Scientist: The target is a CdiI immunity protein domain-containing protein from Sporomusaceae.

Target sequence: MTPEWKELKNFLGGTFHQDITSPEEALEDYIESVDKDWIQTIMDITNSFLESNLTEEEKNKFIQTYAEIYFPAVGRKPVEWLEDVAIRFKKSLSDRDKGNKVIR

Starting minibinder: NEAAEDLRRYRAYDYEVDTLIRRSLKRLRKHGIPYEDFSGDAKREFEELQKMGREIVKEILEDPDIDYYFLIKRFRKELRKFARKVLAQ

Colleague: Every structure and outcome here is a prediction, with no laboratory measurement behind it.

Scientist: What does Arg76Gln do in the binder's third helix?

Colleague: It comes out ahead in the prediction and becomes the parent sequence. Like arginine, glutamine hydrogen-bonds to the backbone of target Gly13 and rests against target His17, so the charge seems dispensable. Elsewhere, binder Tyr15 and Glu16 gain contacts with target Tyr30, and binder Leu20 meets target His17.

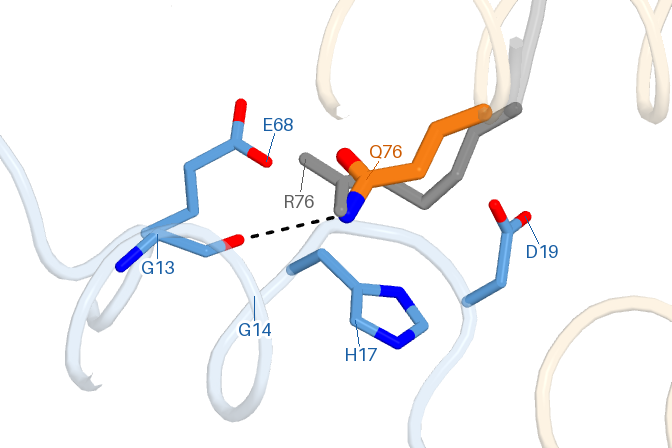
Arg76Gln, with the old side chain gray, the new one orange, and target residues including Gly13 and His17 blue. In every panel, a dashed line is a polar contact in that particular model; some don't hold up in repeat predictions, and the text doesn't count them.

Scientist: And Glu5Arg, in the first helix?

Colleague: Predicted affinity is higher, so this edit is kept too. Glutamate only grazes target Thr41 and arginine finds no lasting partner, so the contacts don't explain the gain.

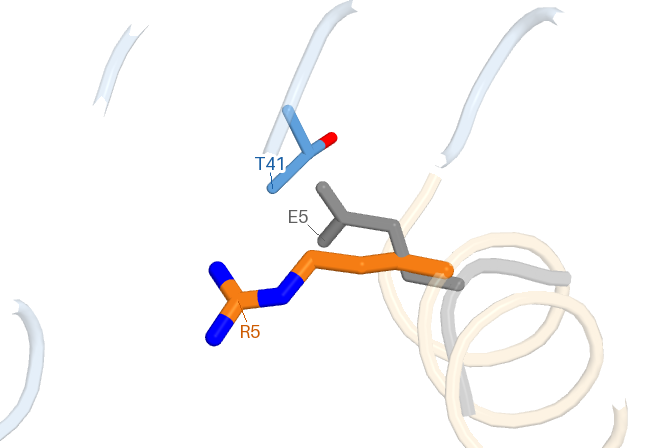
Glu5Arg beside target Thr41.

Scientist: What about Tyr13Ala, further along that helix?

Colleague: It falls far behind the parent sequence in the prediction. Tyrosine hydrogen-bonds to target Glu7 and Asn10 and lies against the latter, while alanine reaches neither. Binder Arg8 and Ala12 also lose contacts, suggesting that tyrosine steadies this whole stretch.

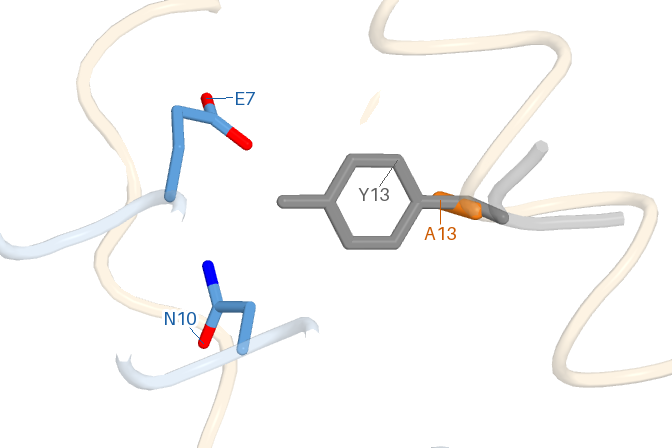
Tyr13Ala with target Glu7 and Asn10.

Scientist: How does Arg9Val fare, one turn earlier?

Colleague: Predicted affinity is much lower, so arginine stays. It forms a salt bridge with target Glu7 and leans on target Trp38, jobs that suit a long, positive side chain. The valine design cannot be placed reliably on the target, so its contacts are unknown.

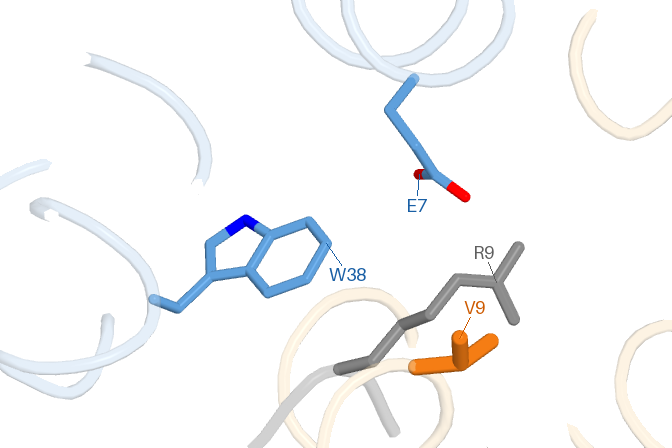
Arg9Val with target Glu7 and Trp38.

Scientist: Suppose Glu16Gln and Arg23Tyr in the first helix join Met52Lys in the second?

Colleague: That design comes out ahead in the prediction and is the new parent sequence. Binder Gln16 keeps glutamate's contacts with target Gly14 and Thr15 and adds hydrogen bonds to the backbone of target Asn10 and Phe11, plausibly because an amide can donate them. Binder position 23 trades a salt bridge with target Asp29 for ring packing against target His17, Asp19 and Ile20. Position 52 has no stable target contact either way.

Meanwhile, binder Gln76 moves its hydrogen bond from target Gly13 to His17, and binder Arg80 loses packing against target Gln18 and Asp19. No single edit can take the credit.

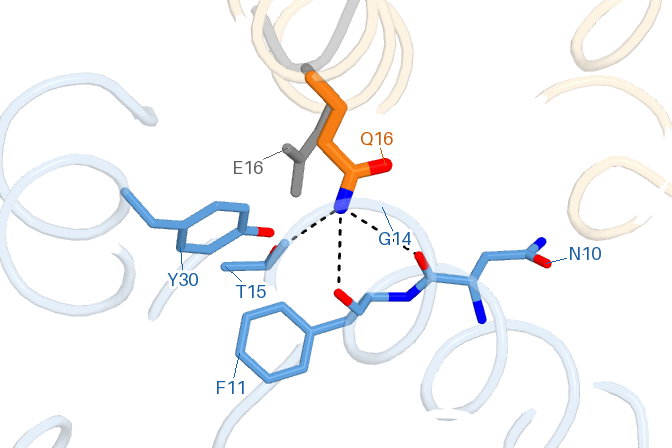
Glu16Gln among target Asn10, Phe11, Gly14 and Thr15.

Scientist: What happens with Tyr13Ser and Tyr23Val, plus Ile60Leu in the second helix?

Colleague: Predicted affinity is lower, and none is kept. Serine loses tyrosine's hold on target Glu7 and Asn10. Valine retains target Asp19 but gives up His17 and Ile20, and leucine loses isoleucine's faint touch on target Asn10. The missing rings are likely culprits, though their effects aren't separated.

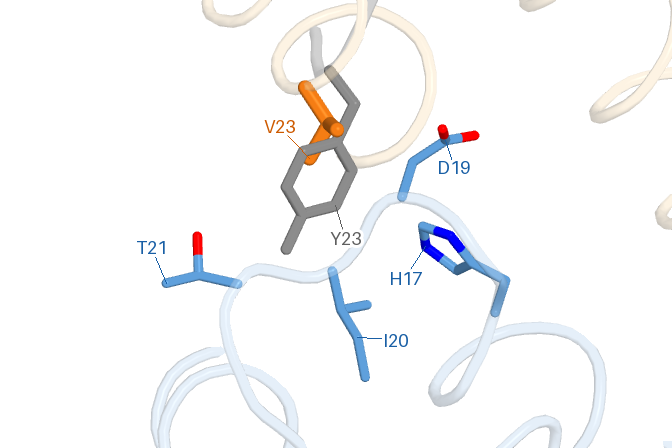
Tyr23Val near target His17, Asp19 and Ile20.

Scientist: And Thr19Leu, in the first helix?

Colleague: It comes out behind in the prediction and is dropped. Threonine has no regular partner, whereas leucine reaches target Asp29, and binder Lys26 gains a salt bridge with target Glu25. However, binder Tyr15 loses its hydrogen bond to the target's Asp29 backbone and its packing against target Tyr30. The added bulk may unsettle a more useful neighbour.

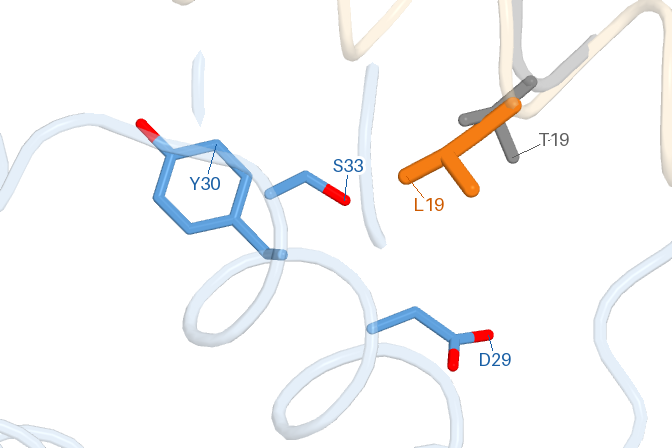
Thr19Leu with target Asp29, Tyr30 and Ser33.

Scientist: How about Arg11Phe and Arg27Ile in the first helix, with Asp67Ser in the loop before the third?

Colleague: Predicted affinity is far lower, so the parent sequence stands. The old residues form salt bridges with target Asp35, Asp19 and Lys9, respectively, and their uncharged replacements make glancing contact at most. Binder Arg8 picks up a bridge to target Asp35, apparently too little to offset the combined loss.

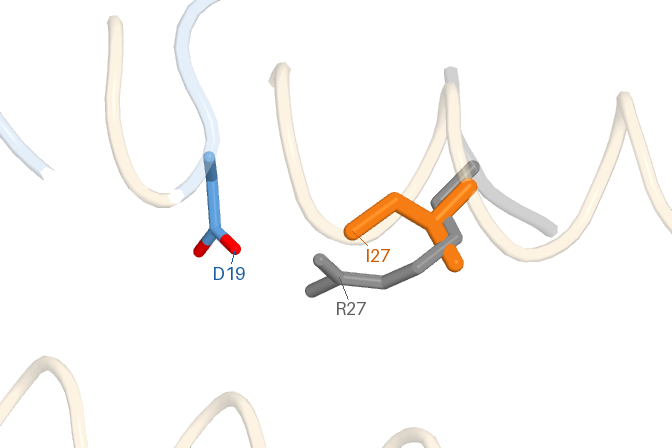
Arg27Ile beside target Asp19.

Scientist: What if Arg9Ile, Tyr13Ser and Asp67Tyr come together?

Colleague: The design lands far behind in the prediction and is set aside. Isoleucine still meets target Trp38 but cannot replace arginine's salt bridge to target Glu7, and serine again loses target Glu7 and Asn10. Binder Tyr67 lies against target Lys6 and Lys9 in place of aspartate's salt bridge. Packing seems a poor substitute for these polar pairings, taken together.

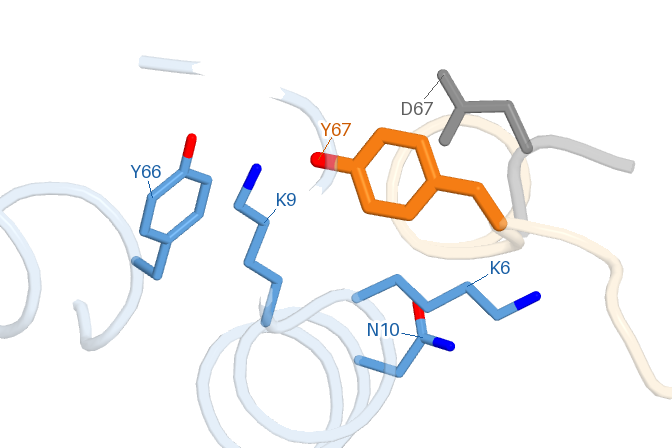
Asp67Tyr near target Lys6 and Lys9, with the old binder overlaid on the new pose.

Scientist: What does Tyr69Glu do in the third helix?

Colleague: It lowers predicted affinity, so tyrosine remains. Glutamate still touches target Lys9 and Tyr66, but loses target Gly13 and the hydrogen bond to the backbone of target Thr65. The site probably suits the ring's breadth and its hydroxyl donor.

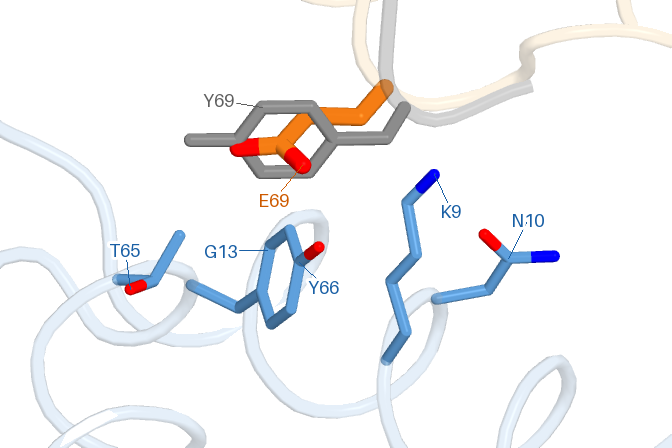
Tyr69Glu among target Lys9, Gly13, Thr65 and Tyr66.

Scientist: And Ala12Asp, back in the first helix?

Colleague: The prediction puts it far behind, and alanine stays. Its methyl group nestles against target Val34 and Trp38. Aspartate keeps target Trp38 and hydrogen-bonds to target Tyr30 but loses Val34, and burying a charge in this nonpolar patch is probably costly. Binder Arg8 also loses its salt bridge, and binder Gln16 its bond to target Phe11.

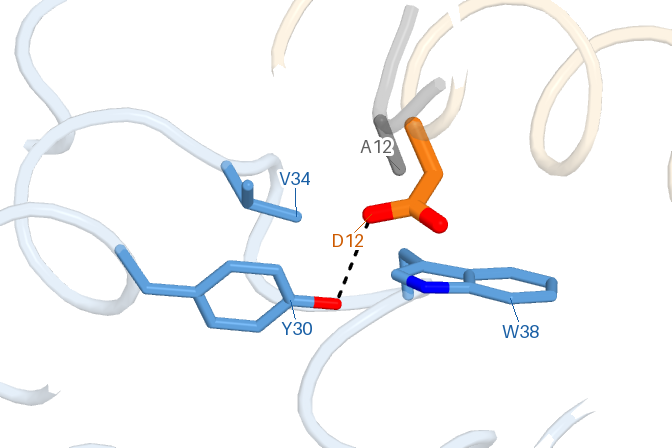
Ala12Asp with target Tyr30, Val34 and Trp38.

Scientist: How does Arg8Leu compare, a turn away?

Colleague: Predicted affinity is about the same, and the parent sequence is retained. Leucine preserves packing against target Asp35 and Asp37 and adds target Trp38, which may offset the lost salt bridge to Asp37.

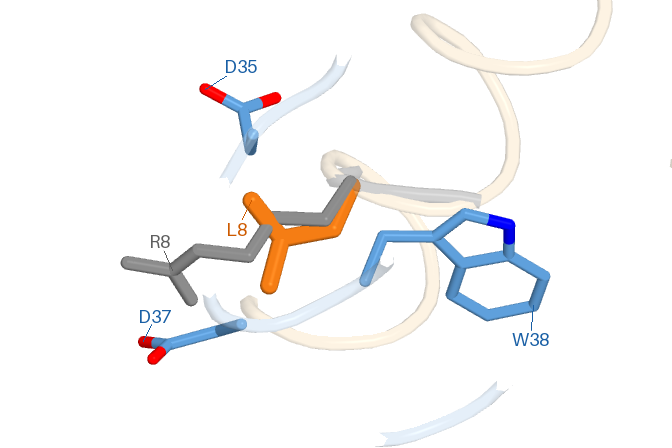
Arg8Leu with target Asp35, Asp37 and Trp38.

Scientist: What about Phe75Leu, in the third helix?

Colleague: It comes out roughly level in the prediction and isn't adopted. Neither side chain engages the target consistently.

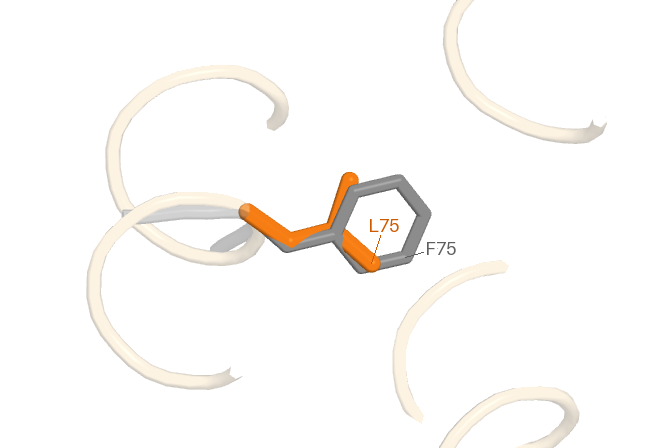
Phe75Leu, with no target residue close enough to draw.

Scientist: And Phe38Leu, in a binder loop?

Colleague: Predicted affinity is essentially unchanged, so phenylalanine stays. Neither residue settles against the target, and the position remains hydrophobic.

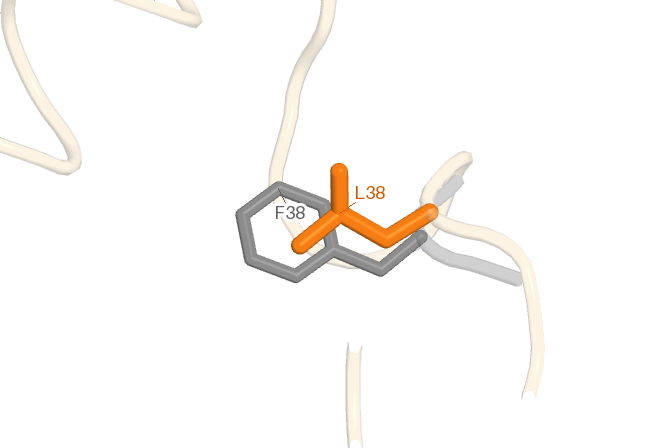
Phe38Leu, with no target residue in drawing range.

Scientist: What comes of Asp6Lys, in the first helix?

Colleague: It roughly ties in the prediction and isn't carried forward. Neither residue has a steady target partner, which may be why reversing the charge matters so little.

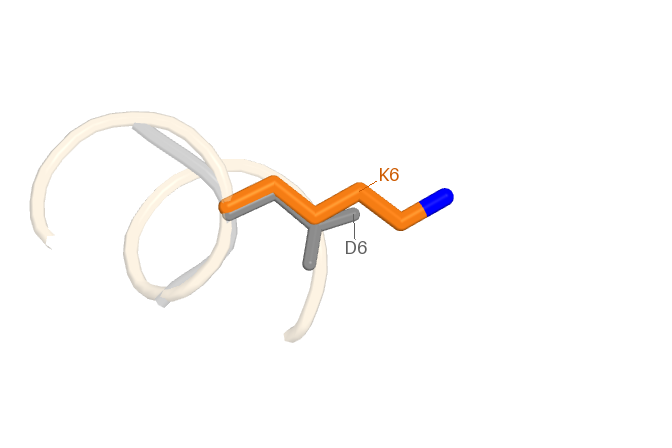
Asp6Lys, with no target residue near enough to show.

Scientist: How about Tyr23Ser, with Lys73Asn and Arg80Leu in the third helix?

Colleague: Predicted affinity is much lower, so the parent sequence holds. Serine merely brushes target His17 and Asp19, where tyrosine packs. Asparagine loses lysine's salt bridge to target Glu68 and its contacts with target Gly13, and leucine loses arginine's bridge to target Asp19. Any of these losses could contribute.

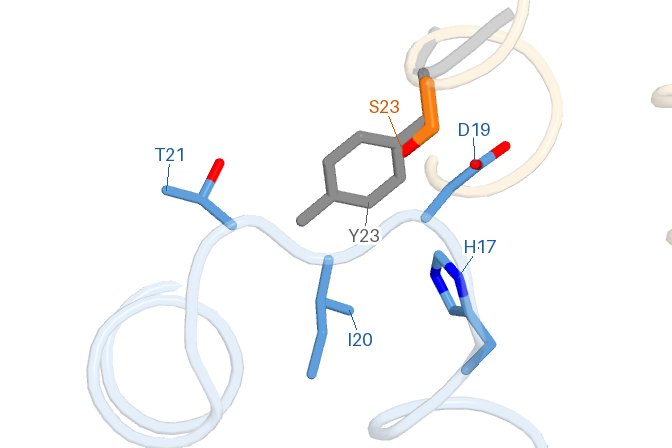
Tyr23Ser near target His17, Asp19 and Ile20.

Scientist: Which design is best overall?

Colleague: The one carrying Glu5Arg, Glu16Gln, Arg23Tyr, Met52Lys and Arg76Gln. It comes out far ahead of the start in the prediction, with a confidently modelled interface.

Final sequence: NEAARDLRRYRAYDYQVDTLIRYSLKRLRKHGIPYEDFSGDAKREFEELQKKGREIVKEILEDPDIDYYFLIKRFQKELRKFARKVLAQ

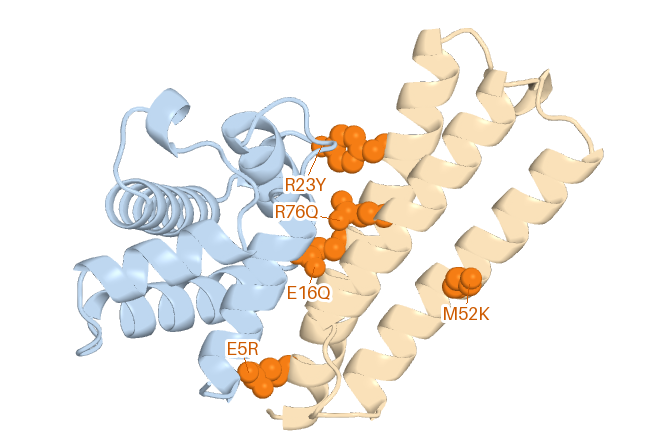
The final complex, with the target pale blue, the binder pale orange, and side chains that differ from the start as orange spheres.

Scientist: So what does this target want from a binder?

Colleague: The predictions favor an interface carried by the binder's first and third helices. Single edits give the clearest support for long, positive Arg9 by target Glu7 and Trp38, small Ala12 against target Val34 and Trp38, and tyrosines at binder positions 13 and 69 that both pack and hydrogen-bond. At binder position 76, glutamine is preferred to arginine.

Grouped edits suggest, less firmly, an amide at binder position 16 facing the target backbone and an aromatic ring at 23 against target His17 and Ile20. They also favor complementary charges: binder Arg11, Arg27, Lys73 and Arg80 opposite target acids, and binder Asp67 opposite target Lys9. Binder Tyr15 makes broad contact, though no edit tests it directly.

On the binder, positions 8, 38 and 75 tolerate leucine, and position 6 tolerates lysine. The predictions disfavor shrinking the tested tyrosines, placing an acid at 12 or 69, putting leucine at 19, or stripping away several salt bridges at once.